# Editing a nanobody against ribosomal protein L19

The target is 50S ribosomal protein L19 from Streptococcus.

Target sequence: MQVEIKNIIQTDKQTETIREVHDCQLGQKNGMAYILYQNTDKERVLLKYKEQELLMVRYSEPRTIMSFQEDRLTAAQIPTPLGLQKLTVETTRLFIQPENQYIAADYVLKQAETEDVFARYQLTISWY

Starting nanobody, numbered sequentially along its chain: QVQLAESGGGLVQPGGSLRLSCSASGGTFNFREYGWYRQAPGKQRELVASIQSFFILITNYADSVKGRFTISRDNVEKRVYLEMNNLKPEDTAVYYCNAKQRGEDYWGQGTQVTVSS

The predicted pose of the binder on its target:
């Protein structure tokens, strides 16, 4: 089983597309479905979802955590060389279609204190 | 073995601009984190900017360079850049490219940037 993660990322200066394909394991626990894979740095990544929620946890130290809920502000927790950065995720579209093995999220990351837009994202997750 | 190589350093007047470039050879370019560090004479090496490319793209900057420096990466050209604008004498240092993988650091040999009248 493989998962494809594609993200089109727009900053002030450029647009970048990230595409990764990894072997994955699927499962279900506590009413949530999940996709577990290992990234190119051999870190475990957990994608958990249900009808209108997506959570990503990268098992870095400290962990990278992103939560997505349509039309809600949620938190992102991102390790950096300058410490743990906390950002606000504003998800403008979240489309979870497990029957087609597909998730799409359009979102913006903002710096929490200034509300400056960090970047705009178009994420898709497919598994097959 | 991965080897990093910097280029684009030089002598520039205050207020000027430079663009540093970093390339990787002998391995993969798919590190999720790259950084630019600098070391002035008699000082410790310090972070200038970092870029993470995992699920998201995240950049971070030292306070002293915010608004003046921009880190970026180009996956087609397999390079990491540091665009430096409005340079000041205190920006004078040897600049190093860094890549991180699973807690290990890889470093280039450095490129000298000198900002002087």
């Amino acid at each position: 089983m493989q998962v494809e993660i594609k993200n089109i990322i727009q900053t002030d200066k450029q647009t970048e597309t990230i595409r990764e394909v990894h072997d994955c394991q699927l499962g279900q626990k506590n009413g949530m479905a999940y996709i577990l894979y290992q990234n190119t740095d051999k870190e475990r990544v957990l994608l958990k979802y249900k009808e209108q929620e997506l959570l990503m946890v990268r098992y870095s130290e400290p962990r990278t955590i992103m939560s997505f809920q349509e039309d809600r502000l949620t938190a992102a927790q991102i390790p950096t060389p300058l410490g743990l950065q906390k950002l606000t995720v504003e998800t403008t579209r979240l489309f979870i279609q497990p029957e087609n093995q597909y998730i799409a999220a359009d979102y913006v990351l903002k710096q929490a204190e200034t509300e400056d837009v960090f970047a705009r994202y178009q994420l898709t997750i497919s598994w097959y | 073995q991965v080897q990093l190589a910097e280029s684009g350093g030089g002598l520039v007047q205050p207020g000027g601009s430079l663009r540093l470039s970093c390339s990787a050879s002998g391995g993969t370019f798919n590190f999720r984190e790259y950084g630019w560090y600098r070391q002035a004479p008699g000082k410790q090496r310090e972070l200038v900017a970092s870029i993470q490319s995992f699920f998201i793209l995240i950049t971070n900057y030292a306070d002293s360079v915010k608004g003046r420096f921009t880190i970026s990466r180009d996956n087609v050209e397999k390079r990491v850049y540091l665009e430096m604008n409005n340079l000041k004498p205190e920006d004078t240092a040897v600049y190093y490219c860094n890549a991180k993988q699973r807690g290990e650091d890889y470093w280039g040999q450095g490129t000298q940037v000198t900002v002087s009248s």

All structures and binding outcomes here are computed predictions, and none has been measured.

## 1. F54R

Does F54R, in the binder's CDR2 loop, damage the modelled interface?

Prediction: Yes, binding likely suffers. F54 rests against target N39, V45 and R58, whereas the mutant cannot be placed reliably on the target. The starting sequence remains the working design.

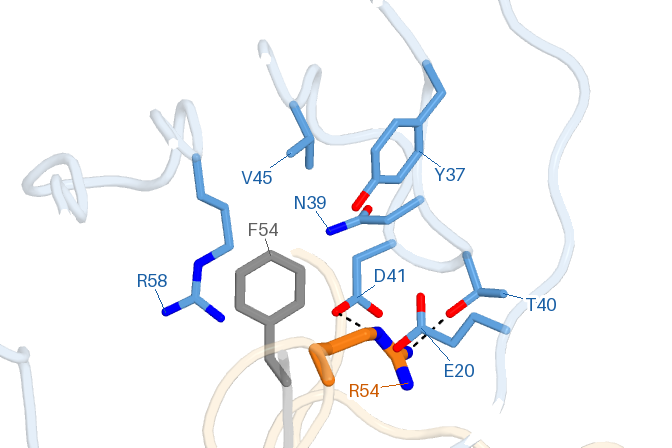
F54R near target N39, V45 and R58, with the old side chain gray, the new one orange and target residues blue. Throughout, dashed lines are the polar contacts of just the one model drawn; only those that persist from model to model count as bonds in the text.

## 2. F54L

Is F54L worth synthesizing for tighter predicted binding?

Prediction: No, it probably binds worse. The mutant has no dependable bound structure, suggesting that hydrophobicity alone cannot replace the ring here.

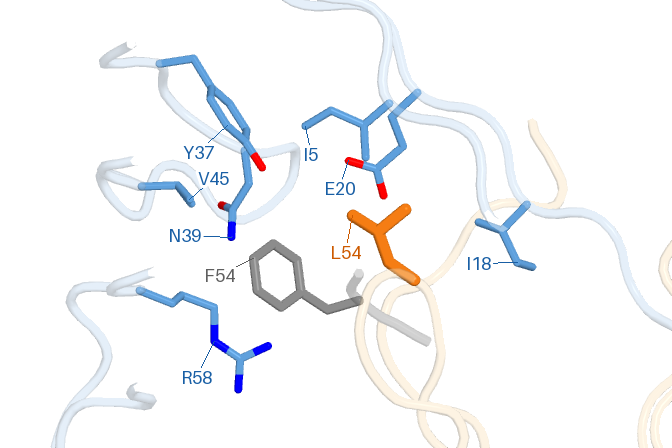
F54L near target Y37, N39 and V45.

## 3. F54R and I56L

How does predicted affinity change with F54R and I56L together?

Prediction: It rises sharply, and this becomes the working design. R54 lies against target T40 and takes over the salt bridge to target D41 from binder R32. L56 keeps isoleucine's contacts with target M66, L109 and Y121, loses I78 and Y107, and adds a backbone hydrogen bond to Y121.

Since F54R alone fares worse, I56L makes the difference when arginine is present. Leucine branches farther from the backbone, which may let the loop settle differently.

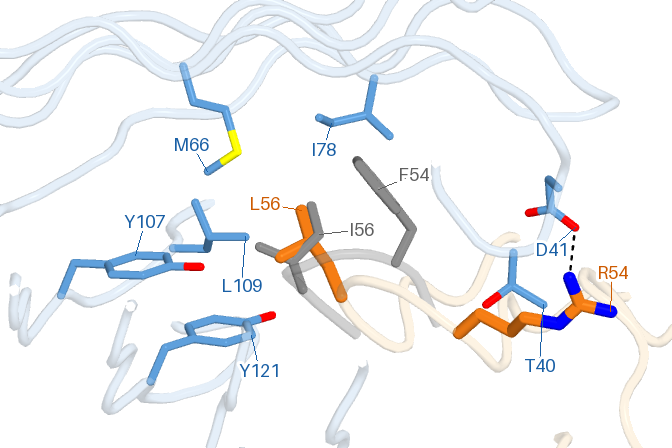
F54R and I56L with target T40, D41, M66 and Y121.

## 4. R54G and T59P

True or false: R54G with T59P weakens predicted binding?

Prediction: True, it becomes much weaker, and no credible complex emerges. Glycine cannot form the salt bridge to target D41. T59 only grazes target Q85 and F118, but proline restricts the backbone, so either edit could be responsible.

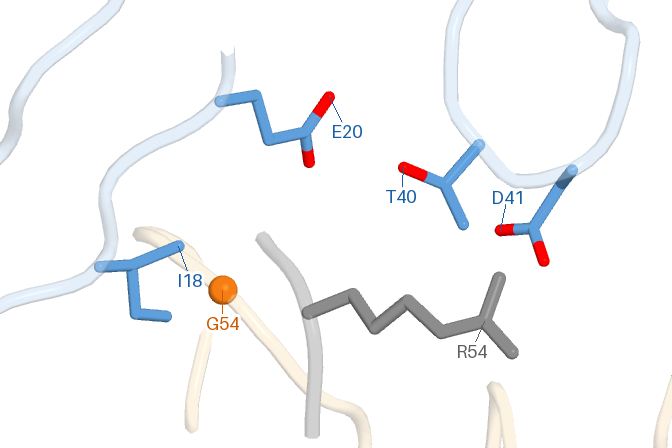
R54G, laid onto the earlier design's pose, near target T40 and D41.

## 5. R54G and I58G

Does R54G with I58G improve predicted binding, or is it a liability?

Prediction: It is a serious liability. The side chains that meet target D41 and F118 both disappear, and the binder's placement becomes uncertain. Two glycines may also leave CDR2 too flexible.

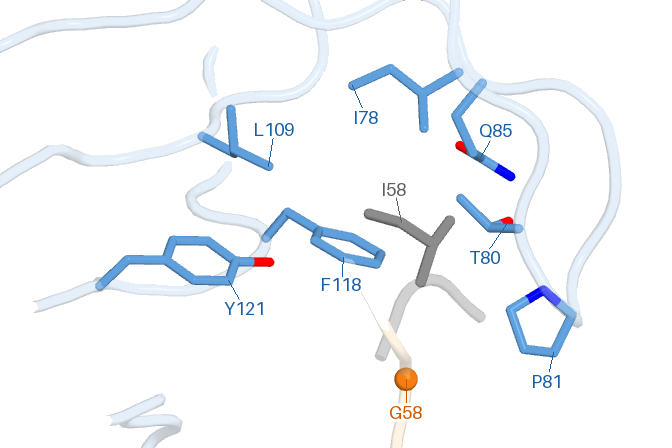
I58G near target I78, Q85 and F118.

## 6. Q52P and T59F

Do the CDR2 edits Q52P and T59F cost us any predicted binding?

Prediction: Yes, much is lost. P52 touches target T80 but gives up glutamine's hydrogen bond to the target P79 backbone, while F59 merely brushes target F118. Binder I58 gains target I78, yet L56 stops packing against target Y121, hinting at an unfavorable shift of the loop.

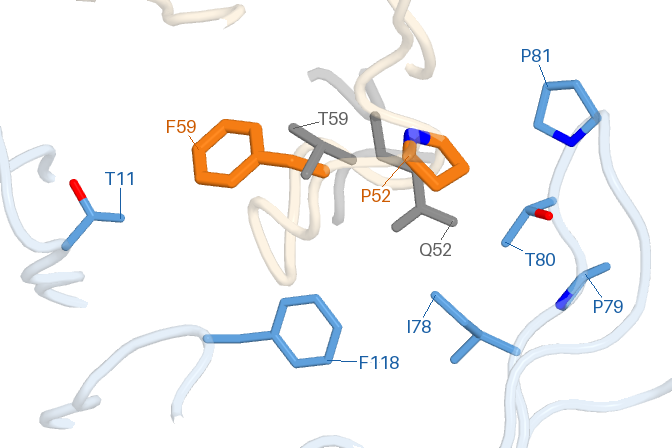
Q52P and T59F with target P79, T80 and F118.

## 7. I58Y

Does I58Y harm the modelled interface?

Prediction: Yes, binding likely suffers badly. Tyrosine keeps target F118 and adds T80, Q85 and L87. Although other contacts form too, binder L56 loses target L109 and its backbone hydrogen bond to Y121. The larger ring may gain its contacts by unseating that neighbor.

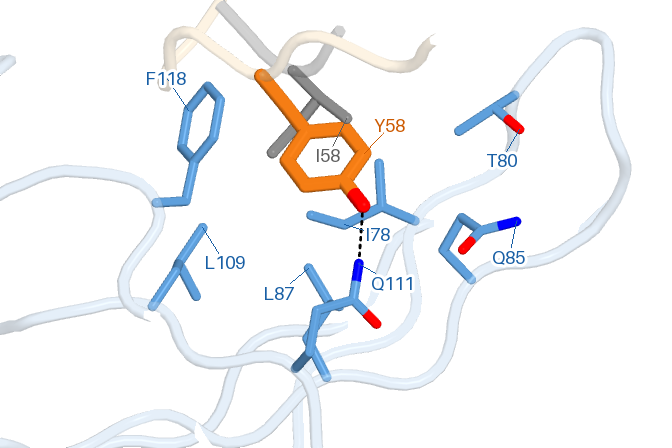
I58Y among target T80, Q85, L87 and F118.

## 8. R54V and I58V

If tighter predicted binding is the goal, is R54V with I58V worth making?

Prediction: No, it probably binds far worse, with no trustworthy arrangement on the target. Valine has no charge to offer target D41 and less reach toward F118, though the two effects cannot be separated.

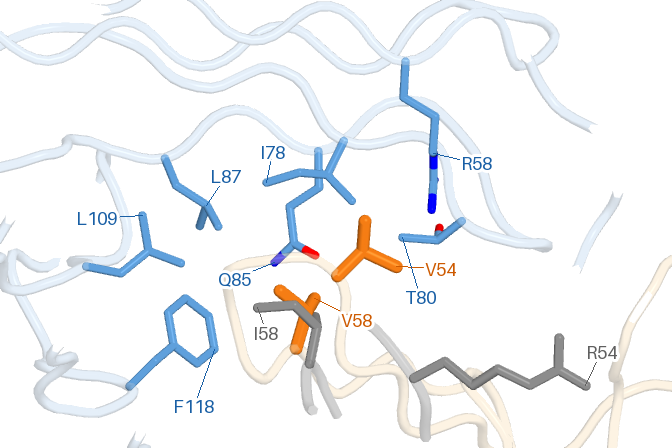
R54V and I58V near target R58, I78 and F118.

## 9. R54T and R102Y

What happens to predicted affinity with R54T and the CDR3 edit R102Y?

Prediction: It falls steeply. In the working design, R54 pairs with target D41 and R102 lies against target K42. Removing a positive charge beside lysine sounds helpful, but this mutant gives no reliable complex in which to check.

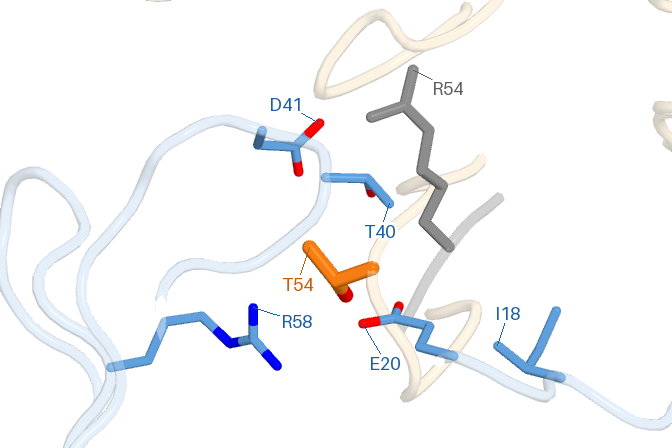
R54T near target T40 and D41.

## 10. F55Y

True or false: F55Y, in CDR2, makes a weaker predicted binder?

Prediction: False; binding barely shifts, and the edit is not kept. The ring leaves target M56 for E20, N39 and D41, hydrogen bonding to the last two, while binder L56 loses target L109. Polar gains appear to offset hydrophobic losses.

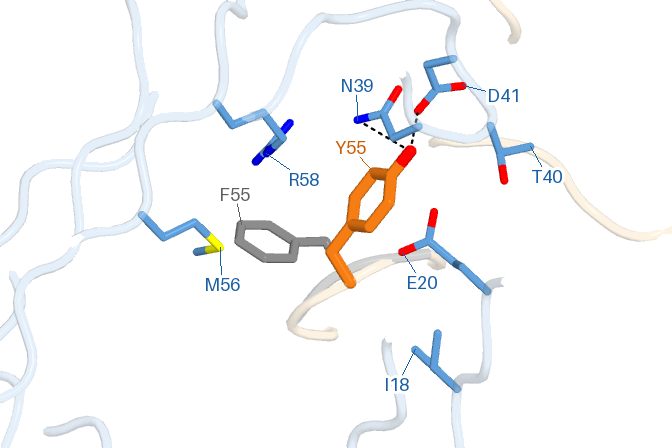
F55Y with target E20, N39, D41 and M56.

## 11. R54F and L56V

Do R54F and L56V help or hinder predicted binding?

Prediction: They hinder it greatly, and the binding mode is unresolved. Restoring phenylalanine removes the charge facing target D41, and valine may be too short for leucine's place among target M66, L109 and Y121.

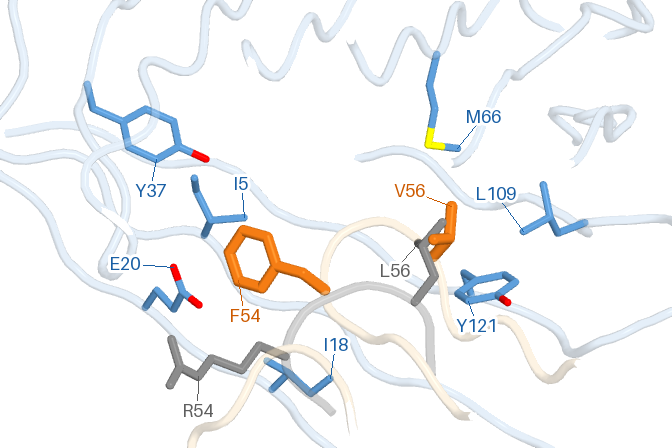
R54F and L56V near target Y37, M66, L109 and Y121.

## 12. S50F and I58W

Is there a predicted binding cost to S50F with I58W?

Prediction: Yes, a heavy one. S50 sits against target P81 and I58 against target F118. Large rings might crowd these CDR2 sites, but without a convincing bound structure that remains a guess.

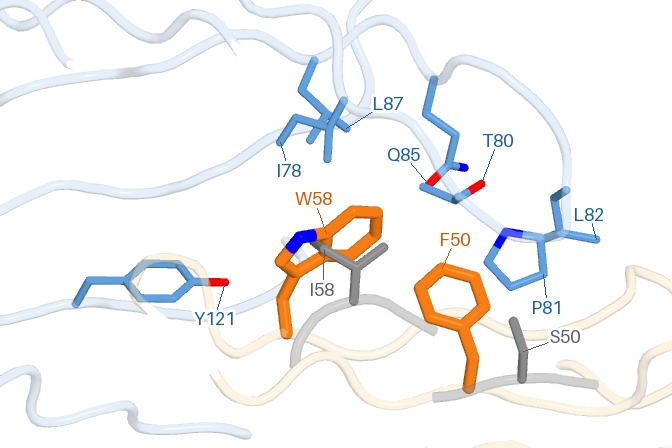
S50F and I58W near target I78, P81 and L82.

## 13. R54H

Does R54H on its own damage the modelled interface?

Prediction: Yes, binding likely suffers severely, and the mutant finds no clear footing. Histidine is shorter and mostly neutral, so it probably cannot reproduce the salt bridge to target D41, and its ring may fit poorly.

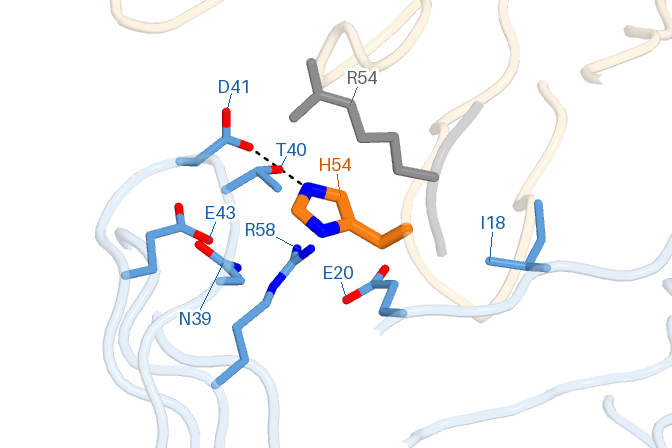
R54H near target T40, D41 and R58.

## 14. S53I

Does the CDR2 mutant S53I merit synthesis for tighter predicted binding?

Prediction: Yes, it is likely worth it, and it becomes the working design. Serine skims target I18, and isoleucine only skims E16 and I18, so the benefit seems indirect. Binder I58 gains target I78 and Q85, and binder T59 forms a backbone hydrogen bond to Q85. These may outweigh the lost links from binder R32 to target D41 and binder Q52 to target P79.

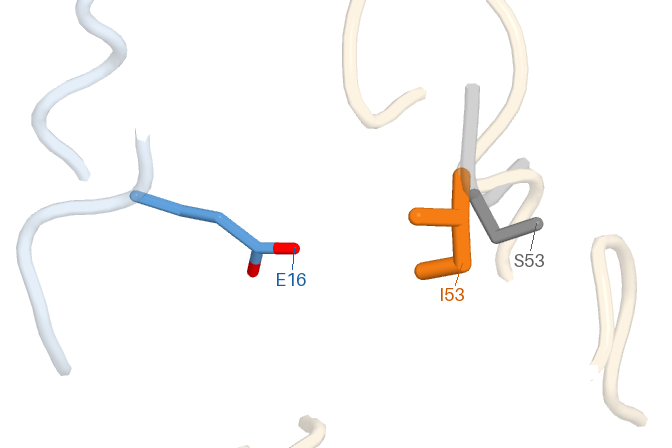
S53I beside target E16.

## 15. T28I and I58L

How does predicted affinity respond to T28I with I58L?

Prediction: It falls. Position 28, in CDR1, makes no lasting contact either way. L58 keeps target I78 but loses Q85 and F118, and binder T59 loses its hydrogen bond to Q85, despite some gains elsewhere. That points toward side-chain shape at 58, although the edit is not tested alone.

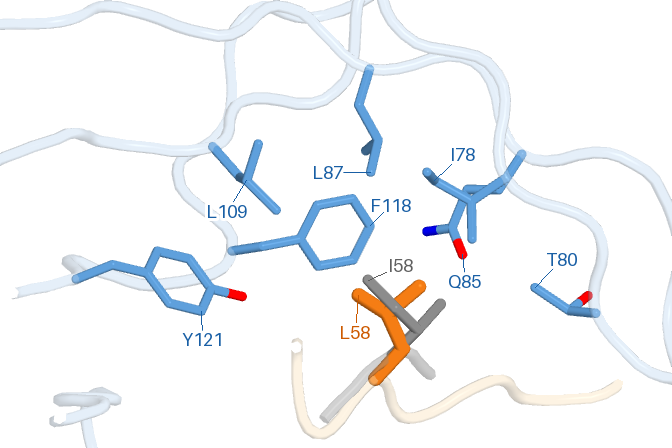
I58L with target I78, Q85 and F118.

## 16. R54N

True or false: R54N weakens predicted binding?

Prediction: False, it becomes stronger, and N54 enters the working design. By this stage R54 touches target D41 without a salt bridge, so there may be less to lose. Asparagine only brushes target I18 and R58, and the contacts do not explain the gain.

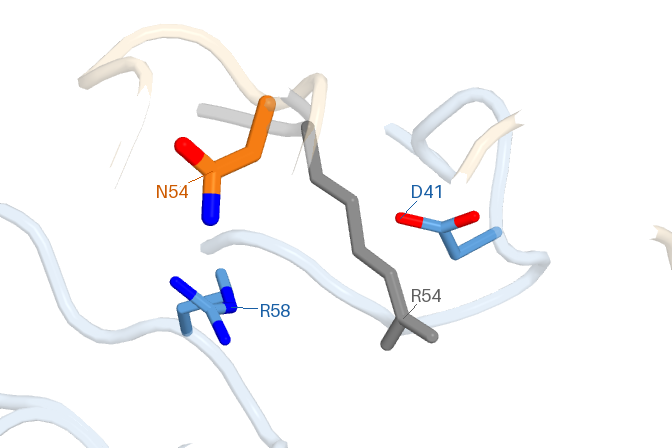
R54N near target D41 and R58.

## 17. R32Q

Is R32Q, in CDR1, an improvement or a liability for predicted binding?

Prediction: It is a major liability. With N54 present, R32 touches target T40 and supplies the salt bridge to target D41. Glutamine still contacts and hydrogen bonds to D41, suggesting that the missing charge is what matters.

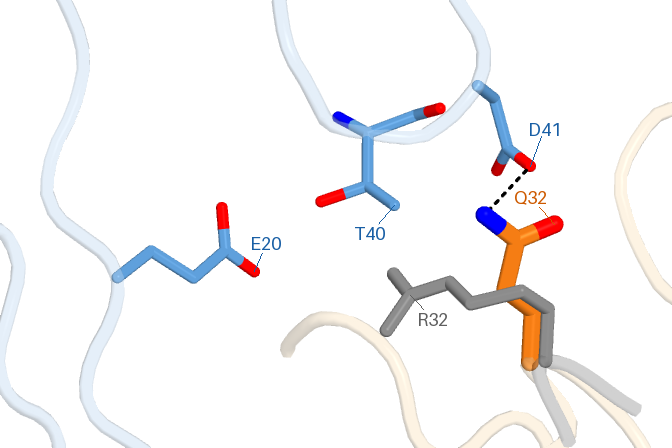
R32Q near target T40 and D41.

## 18. Q52N and N54R

Does Q52N with N54R cost anything in predicted binding?

Prediction: No, it gains binding, and both edits are kept. Position 52 leaves target T80 and just reaches target R58. R54 goes from asparagine's glancing contacts to packing against target T40 and a salt bridge with D41. Binder F55 gains target T64 and I78 while losing a backbone hydrogen bond to N7. The shorter residue at 52 may help arginine settle, but neither edit can take sole credit.

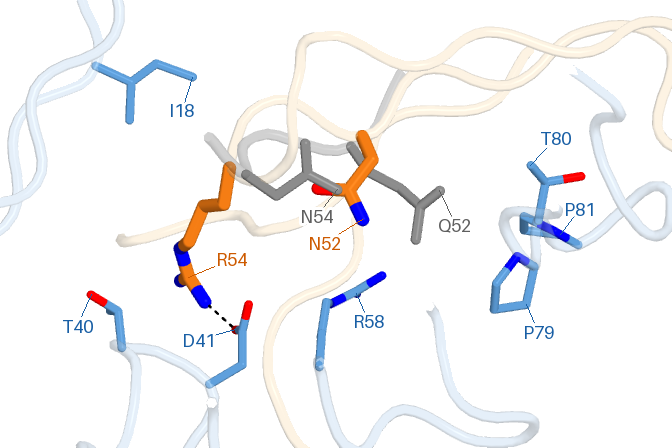
Q52N and N54R with target T40, D41, R58 and T80.

## What the predictions favor

The best design carries Q52N, S53I, F54R and I56L. It is predicted to bind far better than the start, with a confidently modelled interface.

Final sequence: QVQLAESGGGLVQPGGSLRLSCSASGGTFNFREYGWYRQAPGKQRELVASINIRFLLITNYADSVKGRFTISRDNVEKRVYLEMNNLKPEDTAVYYCNAKQRGEDYWGQGTQVTVSS

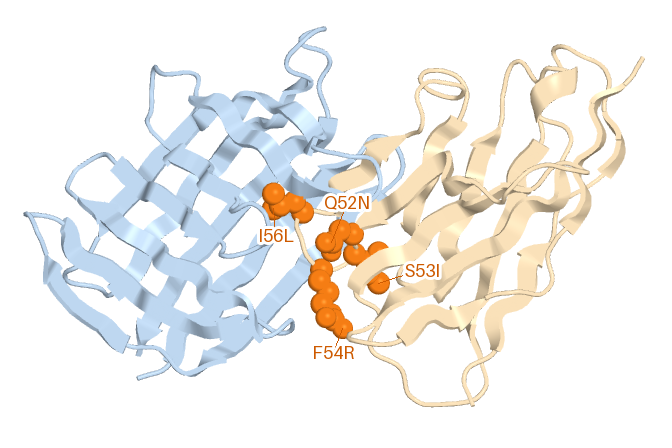
The final complex, with the target pale blue, the binder pale orange and side chains that differ from the start as orange spheres.

The predictions favor a hydrophobic CDR2 stretch of closely matched shape. Binder F55 meets target M56 and I78, L56 meets M66 and Y121, L57 meets I9, and I58 meets I78, Q85 and F118. Leucine is preferred at 56 and isoleucine at 53 and 58, while 55 tolerates tyrosine. Backbone hydrogen bonds from binder L56 and T59 support this stretch, and framework L47 and N60 cover target T80 to G83.

They also favor a binder arginine near target D41, at 32 or 54. The best choice at 54 depends on its neighbors: asparagine wins alongside Q52 and I53, and arginine paired with N52 does better still.

The predictions argue against histidine at 54, tyrosine at 58, and removing R32 while it supplies the salt bridge. Mutants with glycine, proline, valine or added bulky rings in CDR2 also fare poorly, though most of that evidence comes from paired edits.